# Reading a minibinder's interface with eS24, mutation by mutation

The target was small ribosomal subunit protein eS24 from Candidatus Verstraetearchaeota.

Target sequence: MSSEEYQISIVEDRFNPLLERREVKIEVVSKSTPKRDLLRKAVASSLKVPVECVYVRSCLSSFGTNISMCRVHVYKDPERGKKLEPKHVQLRNLSREERAQALSSQSASKSSEKK

Starting minibinder, 86 residues: SDEAMEDVISILRAYGSPDALELGQLMDNMVRREGASDYEFRRAKNLARKLIRELKSPKYRELRRYVMEGLYLIRDFERRWRRRNQ

Predicted complex (target, then binder):
């Protein structure tokens, strides 16, 4: 069971009115590379918004450090996020169990991971 | 990363016209497939130029800027792709 805490510092937080979303850059201090589903929940708690409105887009860790720079999008409501975020980003933000359940609901899916 | 392309795709989906949705799909396919056919590159560029002409009203200034960046990104993507596949 993981007990790792993420120390989150907001580096940039700006609003995109065309997409009605916050575009947030954060610095995350953690012992290991942040897990997207856990980071999603930690960010939602820190910003006091529903987790369904939060999407972690990227996290870039420096070799040999406990610091990651992550880009996060926060929508005004869950429906807008589902409409606008790419599908692979949506899937990456789910836990392993949630992703498996979502994929089984789609009669078939092709791997779309990329780096 | 493909972050800039993904932002333009999101903007096109938000605007939602038939041409914008088609352009967004072409760009999404380019990212996922790491390439495109000559036809797809030409079609995407033509759609982007058409949208840029349509969005001249001042109320669309920022949307137009996103589509203009989209055109640049498609051209840059195409240039990089052709170098790999000379």
């Amino acid at each position: 069971m993981s007990s790792e805490e993420y120390q989150i510092s907001i580096v940039e937080d700006r609003f995109n009115p065309l997409l009605e979303r916050r575009e947030v850059k954060i610095e995350v201090v953690s012992k290991s590379t942040p897990k997207r589903d856990l980071l999603r929940k930690a960010v939602a708690s820190s910003l006091k918004v529903p987790v369904e409105c939060v999407y972690v887009r990227s996290c870039l860790s420096s070799f040999g450090t406990n610091i990651s720079m992550c880009r996060v999008h926060v929508y005004k409501d869950p429906e807008r996020g589902k409409k606008l975020e790419p599908k692979h980003v949506q899937l990456r933000n789910l836990s392993r169990e949630e992703r498996a359940q979502a994929l089984s609901s789609q009669s078939a899916s092709k791997s779309s991971e990329k780096k | 990363s493909d972050e800039a392309m993904e932002d333009v795709i999101s903007i096109l989906r938000a605007y939602g016209s038939p041409d914008a949705l088609e352009l967004g799909q072409l760009m999404d396919n380019m990212v996922r497939r790491e390439g495109a056919s000559d036809y797809e590159f030409r079609r995407a560029k033509n759609l982007a130029r058409k949208l840029i002409r349509e969005l001249k009203s001042p109320k669309y200034r920022e949307l137009r800027r996103y589509v203009m960046e989209g055109l640049y990104l498609i051209r840059d993507f195409e240039r990089r792709w052709r170098r790999r596949n000379q």

All structures and binding effects described here were computed rather than measured, and they may be mistaken.

## The binder's first helix

Round 1 tried E3W, near the start of binder helix 1, and the variant ranked worse. Glu3 had only grazed the target's Arg57, Ser58 and Arg71, and with tryptophan there the binder could not be placed reliably. Trading a negative charge for a bulky ring beside two arginines may have been unfavorable, though such faint contacts explained little. The starting sequence remained the working design.

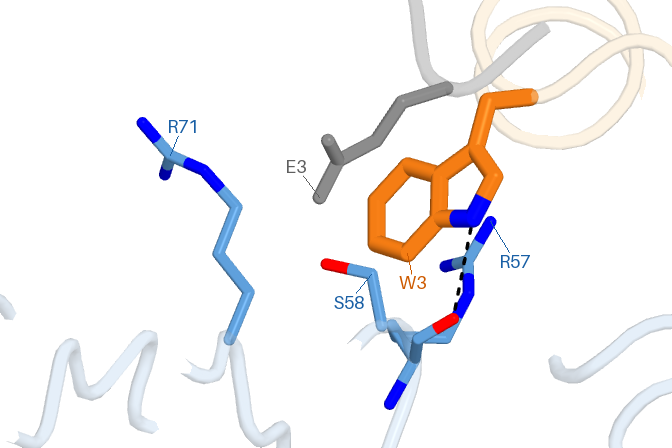
E3W beside target Arg57, Ser58 and Arg71, with the old side chain in gray, the new one in orange and target residues in blue. Throughout, dashed lines are the polar contacts of just the one model drawn; a bond that most other predictions lack is treated as absent in the text.

In round 2, E6A, one turn along the helix, gave a far better predicted binder. Glu6 had formed a salt bridge with target Arg57, rested against Pro86 and His88, and hydrogen bonded to that histidine. Alanine kept only the contact with Pro86. Attractive contacts do not guarantee a net benefit: the glutamate may have crowded this spot or paid too much to shed its water, whereas alanine is compact and favors a helix. E6A entered the working design.

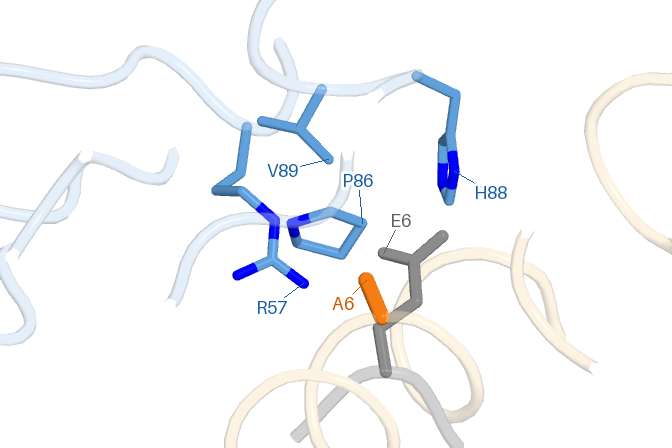
E6A with target Arg57, Pro86, His88 and Val89.

A14S, farther along helix 1, was predicted to be strongly deleterious in round 3. The methyl group of Ala14 had sat against target Leu84, and the serine variant had no dependable docked arrangement. A plausible reading is that a hydroxyl was costly to bury against a leucine side chain, which offers no hydrogen bond in return. Ala14 stayed.

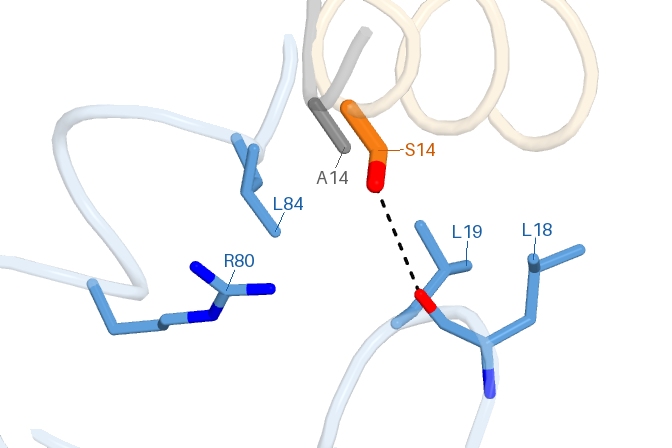
A14S among target Leu18, Leu19, Arg80 and Leu84.

## The binder's acidic side chains

Round 4 combined E3D/M68E, and the pair was predicted to be neutral. In the working design, Glu3 now made a backbone hydrogen bond to target Arg57 and a salt bridge with Arg71. The shorter aspartate kept that hydrogen bond and paired its charge with Arg57 instead, apparently an even exchange. Binder position 68, in helix 4, had no lasting contact with the target as either methionine or glutamate. Neither mutation was carried forward.

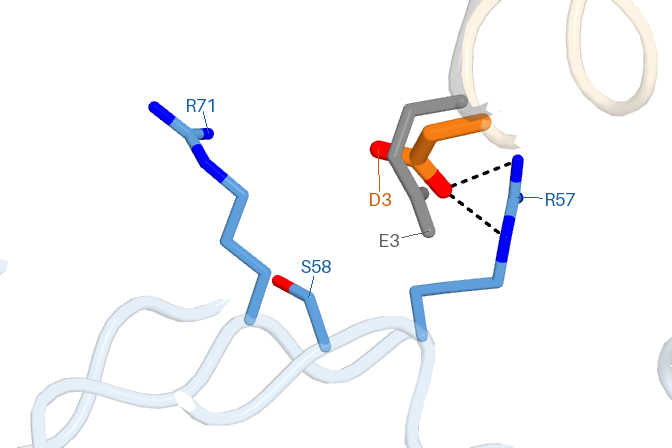
E3D near target Arg57, Ser58 and Arg71.

Round 5 made D28G in helix 2 and ranked far worse. Asp28 had lain against target Pro86 while hydrogen bonding to the backbone of Lys87 and to His88, where a target helix begins. With glycine, the binder's placement became uncertain. A carboxylate suits the exposed backbone NH groups at the start of a helix, so its loss probably removed an anchor, and glycine may also have loosened the binder's own helix. Asp28 was retained.

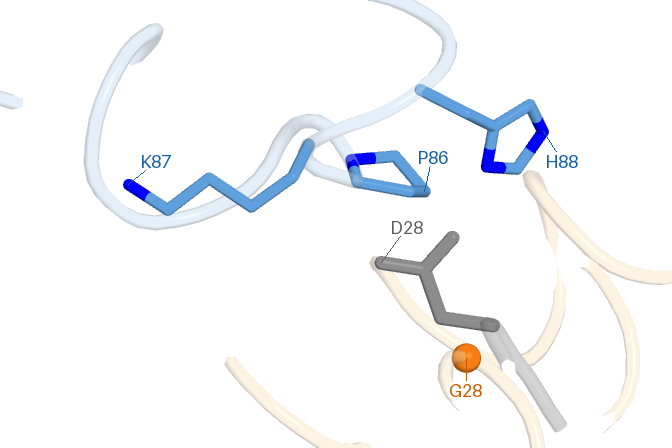
D28G opposite target Pro86, Lys87 and His88.

The double mutant of round 6, D7E/E62D, was a much poorer predicted binder. Asp7 in helix 1 had formed salt bridges with target Arg21 and Arg57, while Glu62 in helix 4 had just brushed target Leu18. No trustworthy complex emerged for the variant. Both mutations preserved charge and altered reach by one methylene group, which suggested that geometry mattered, but this round could not assign the loss to either. Both were dropped.

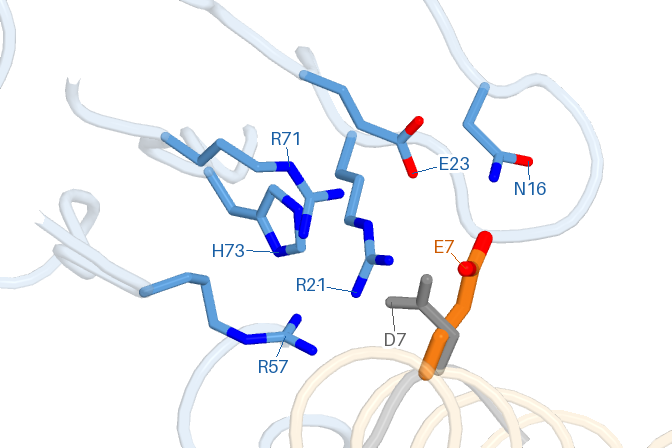
D7E laid onto the working design's pose, with target Arg21, Glu23, Arg57 and Arg71.

## Between target Leu19 and Leu84

S10Y/V31H, in helices 1 and 2 respectively, ranked far worse in round 7. Ser10 had nestled against target Leu19 and Leu84 and hydrogen bonded to the Leu84 backbone, and Val31 had touched target His88. The variant could not be docked with confidence. Each mutation put a ring in place of a smaller side chain, so either could have disturbed the fit, and neither was kept.

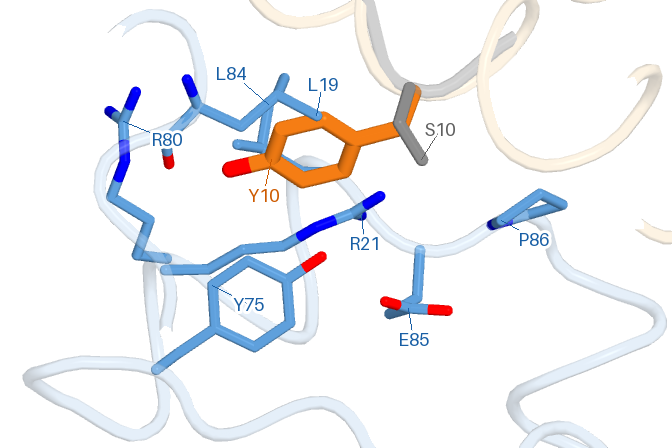
S10Y laid onto the working design's pose, with target Leu19, Arg21, Tyr75 and Leu84.

Round 8 tested E3S/S10Y, which was predicted to be strongly deleterious and was set aside. Serine at binder position 3 could not supply the salt bridge to target Arg71, and tyrosine again replaced the small residue beside target Leu84. The modelled binder found no settled position. Suspicion fell on S10Y as the mutation shared with round 7, although neither round isolated it.

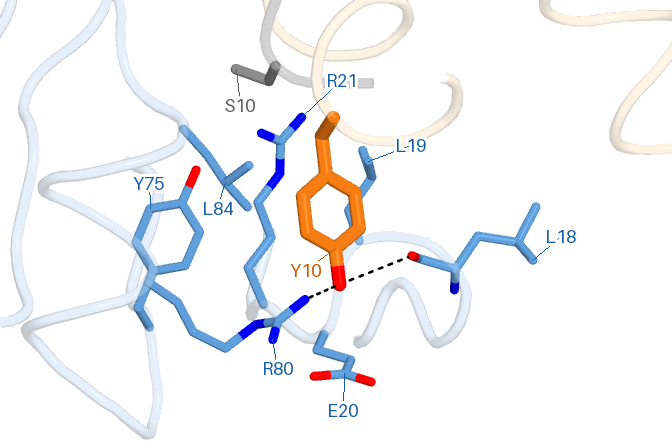
S10Y with target Leu18, Leu19, Arg21, Tyr75 and Leu84.

In round 9, S10T alone produced a far poorer predicted binder. Threonine retains a hydroxyl that could in principle reach the backbone of target Leu84, yet the complex could no longer be modelled reliably. Its extra methyl group branches close to the main chain, and the space by target Leu19 and Leu84 may have been too tight for it. That would also fit both tyrosine variants. Ser10 stayed.

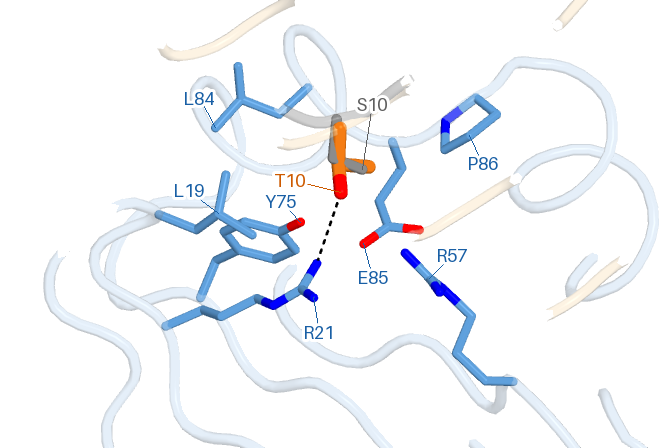
S10T surrounded by target Leu19, Arg21, Leu84, Glu85 and Pro86.

## Around target His88

Round 10 introduced R32M in helix 2, and it ranked better. Arg32 had contacted target His88, whereas methionine lay against both His88 and Lys87. A flexible, uncharged side chain can follow the hydrocarbon stem of a lysine without bringing another positive charge near it, which may account for the gain. Binder Ser10 lost its packing against target Leu84, but the balance was favorable, and R32M joined E6A in the working design.

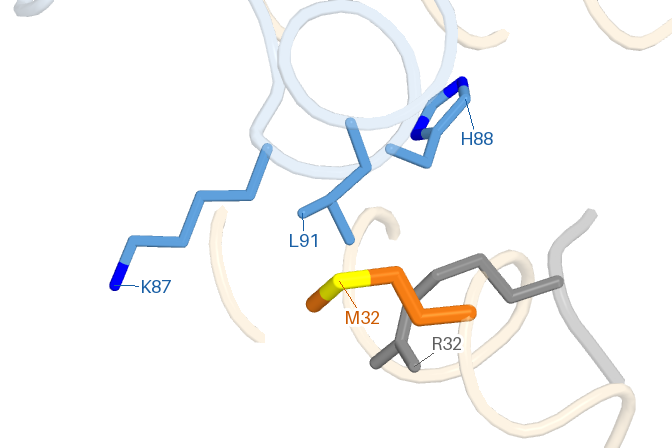
R32M beside target Lys87, His88 and Leu91.

A6Y, back in helix 1, ranked far worse in round 11. Where alanine had touched only target Pro86, tyrosine reached Arg57 and Val89 as well. Elsewhere, however, binder Glu3 lost a hydrogen bond to target Ser58, binder Asp28 lost one to target His88, and binder Val31 came away from that histidine. The ring seemed to gain its contacts by wedging its neighbors off the target. As in round 2, the smaller residue was favored, and Ala6 remained.

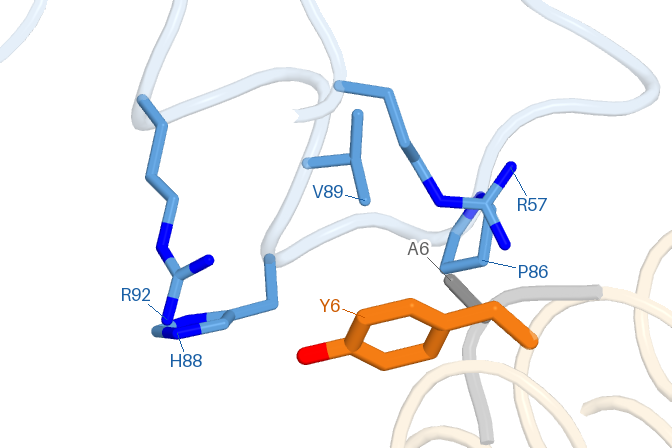
A6Y with target Arg57, Pro86, His88, Val89 and Arg92.

Round 12 examined V31H by itself, and the mutation was predicted to be deleterious. Histidine met target His88 just as valine had, and binder Ser10 regained its packing against target Leu84, so the contacts did not explain the decline. Perhaps a compact nonpolar group suited the target's ring better than a second polar ring did. Val31 was kept.

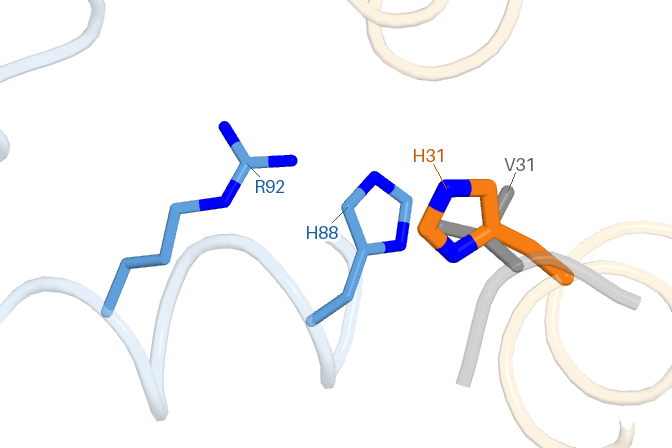
V31H next to target His88 and Arg92.

## The target's strand arginines

With E3L/D7E, both in helix 1, round 13 ranked about the same as the working design. Leu3 preserved the backbone hydrogen bond to target Arg57 and replaced a hydrogen bond to Ser58 with simple packing. Glu7 held the salt bridge to target Arg21, lost the one to Arg57 and approached the like charge of target Glu23. The two mutations might each have been mild or might have offset one another. D7E was therefore tolerable in at least one setting, a reason not to blame it alone for round 6. Neither mutation was adopted.

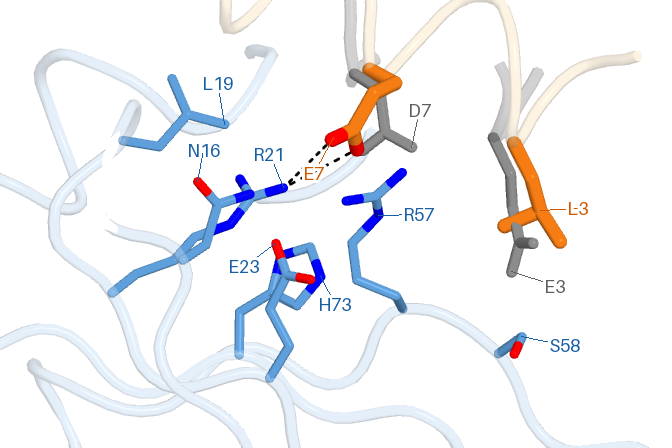
E3L/D7E with target Arg21, Glu23, Arg57 and Ser58.

## Target Pro86 and the adjoining helix

Round 14 placed I9W in helix 1, yielding a much poorer predicted binder. Ile9 had made a nonpolar contact with the ring of target Pro86, and the tryptophan variant lacked a credible bound position. Both side chains are hydrophobic, so size and shape were the likelier problem: a broad, rigid indole may not fit where isoleucine did. The working design kept Ile9.

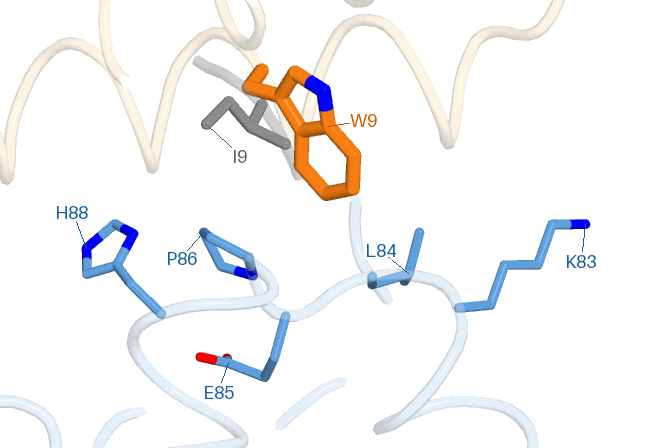
I9W alongside target Lys83, Leu84, Glu85, Pro86 and His88.

The mutation in round 15, D28L, was predicted to be strongly deleterious. Asp28 had been resting against target Pro86 and Lys87, with hydrogen bonds to the backbone of Lys87 and His88 and to the His88 side chain. Leucine, similar in shape but nonpolar, only skimmed Pro86 and His88. The binder shifted, its Glu3 losing the hydrogen bond to target Ser58 and its Met32 parting from target Lys87. Together with D28G, this implied that the site needed the polar group and that filling the space was not enough. Asp28 stayed.

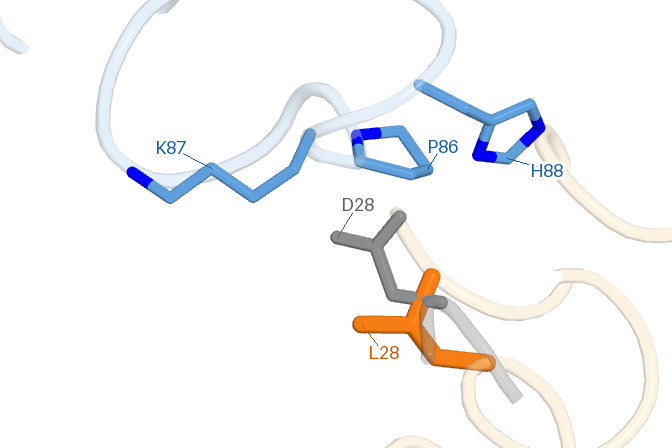
D28L facing target Pro86, Lys87 and His88.

M32Y ranked worse in round 16. Tyrosine gave up methionine's contacts with target Lys87 and His88 and leaned on Leu91 instead, while binder Ser10 recovered its packing against target Leu84. The stiff ring probably could not follow the surface that methionine covered, and the new contacts apparently did not compensate. Met32 was retained.

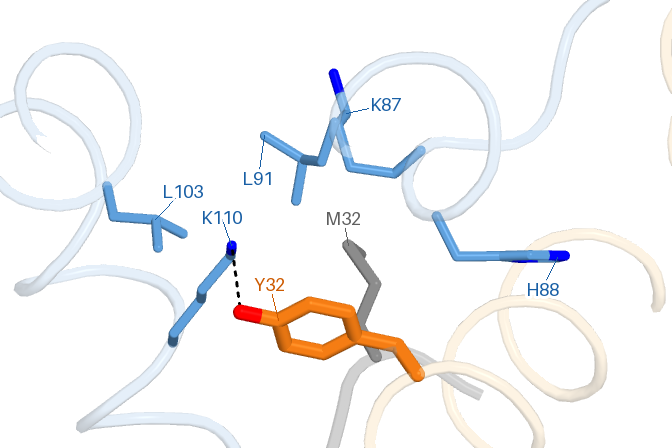
M32Y near target Lys87, His88 and Leu91.

## The target's leucine patch and nearby backbone

Round 17 brought I11V/R13N into helix 1, and the pair was predicted to be beneficial. Ile11 had touched target Leu18 and Leu19, while the smaller valine touched only Leu19. Arg13 had hydrogen bonded to the backbone of target Lys83 and Glu85; asparagine bonded to the backbone of Lys83 and Leu84 and kept the packing against Leu84. Binder Ala6 also lost its contact with target Pro86. A short amide may satisfy the backbone at the end of a target helix while giving up less freedom than arginine, but neither mutation was tested alone, so the credit belonged to the pair. Both were carried forward.

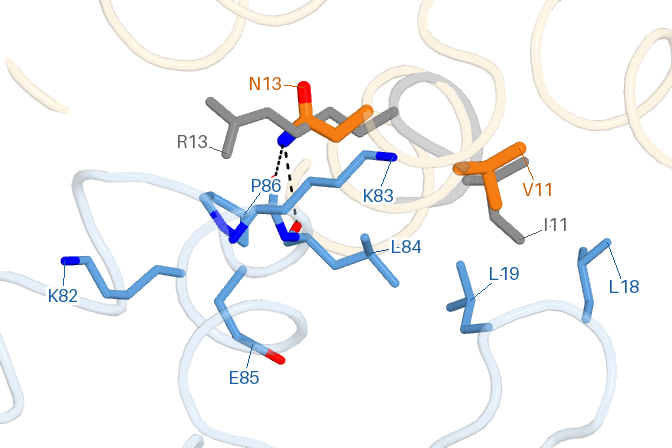
I11V/R13N with target Leu18, Leu19, Lys83, Leu84 and Glu85.

## The whole interface

The best design overall carried E6A/I11V/R13N/R32M. It ranked far better than the start, and its interface was predicted with confidence.

Final sequence: SDEAMADVISVLNAYGSPDALELGQLMDNMVMREGASDYEFRRAKNLARKLIRELKSPKYRELRRYVMEGLYLIRDFERRWRRRNQ

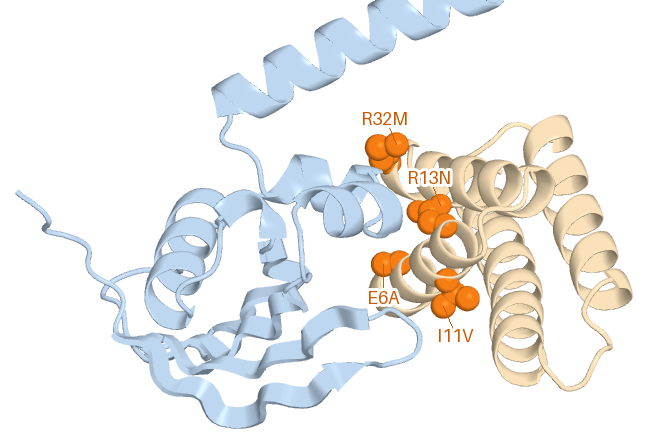
The whole final complex, with the target in pale blue, the binder in pale orange and side chains that differ from the start as orange spheres.

The predictions favored a binder that fitted closely along the target's stretch from Lys83 to His88 and met its backbone with short polar side chains. Binder Ser10 and Asp28 were the clearest cases, since every variant that replaced either ranked far worse. Asn13 bonded to the same stretch, although its benefit was seen only together with Val11.

Around these, the predictions preferred nonpolar side chains of modest size: binder Ala14 against target Leu84, Ile9 against target Pro86, Val31 against target His88, and a flexible Met32 across target Lys87 and His88. Binder position 6 did best as alanine, apparently because it left room. Target Leu19 was met by binder Ser10 and Val11, and target Leu18 by binder Glu62 and Tyr66.

Acidic binder residues faced the target's arginines in the final model, with Asp7 pairing with Arg21 and Arg57, Glu3 with Arg71, and the untested Asp2 with Arg92. The evidence for strict requirements was weaker here, as position 3 accepted aspartate or leucine in double mutants.

The changes to avoid, by these predictions, were aromatic rings at binder positions 3, 6, 9, 31 and 32, added bulk at position 10, a hydroxyl at position 14, and loss of the carboxylate at position 28.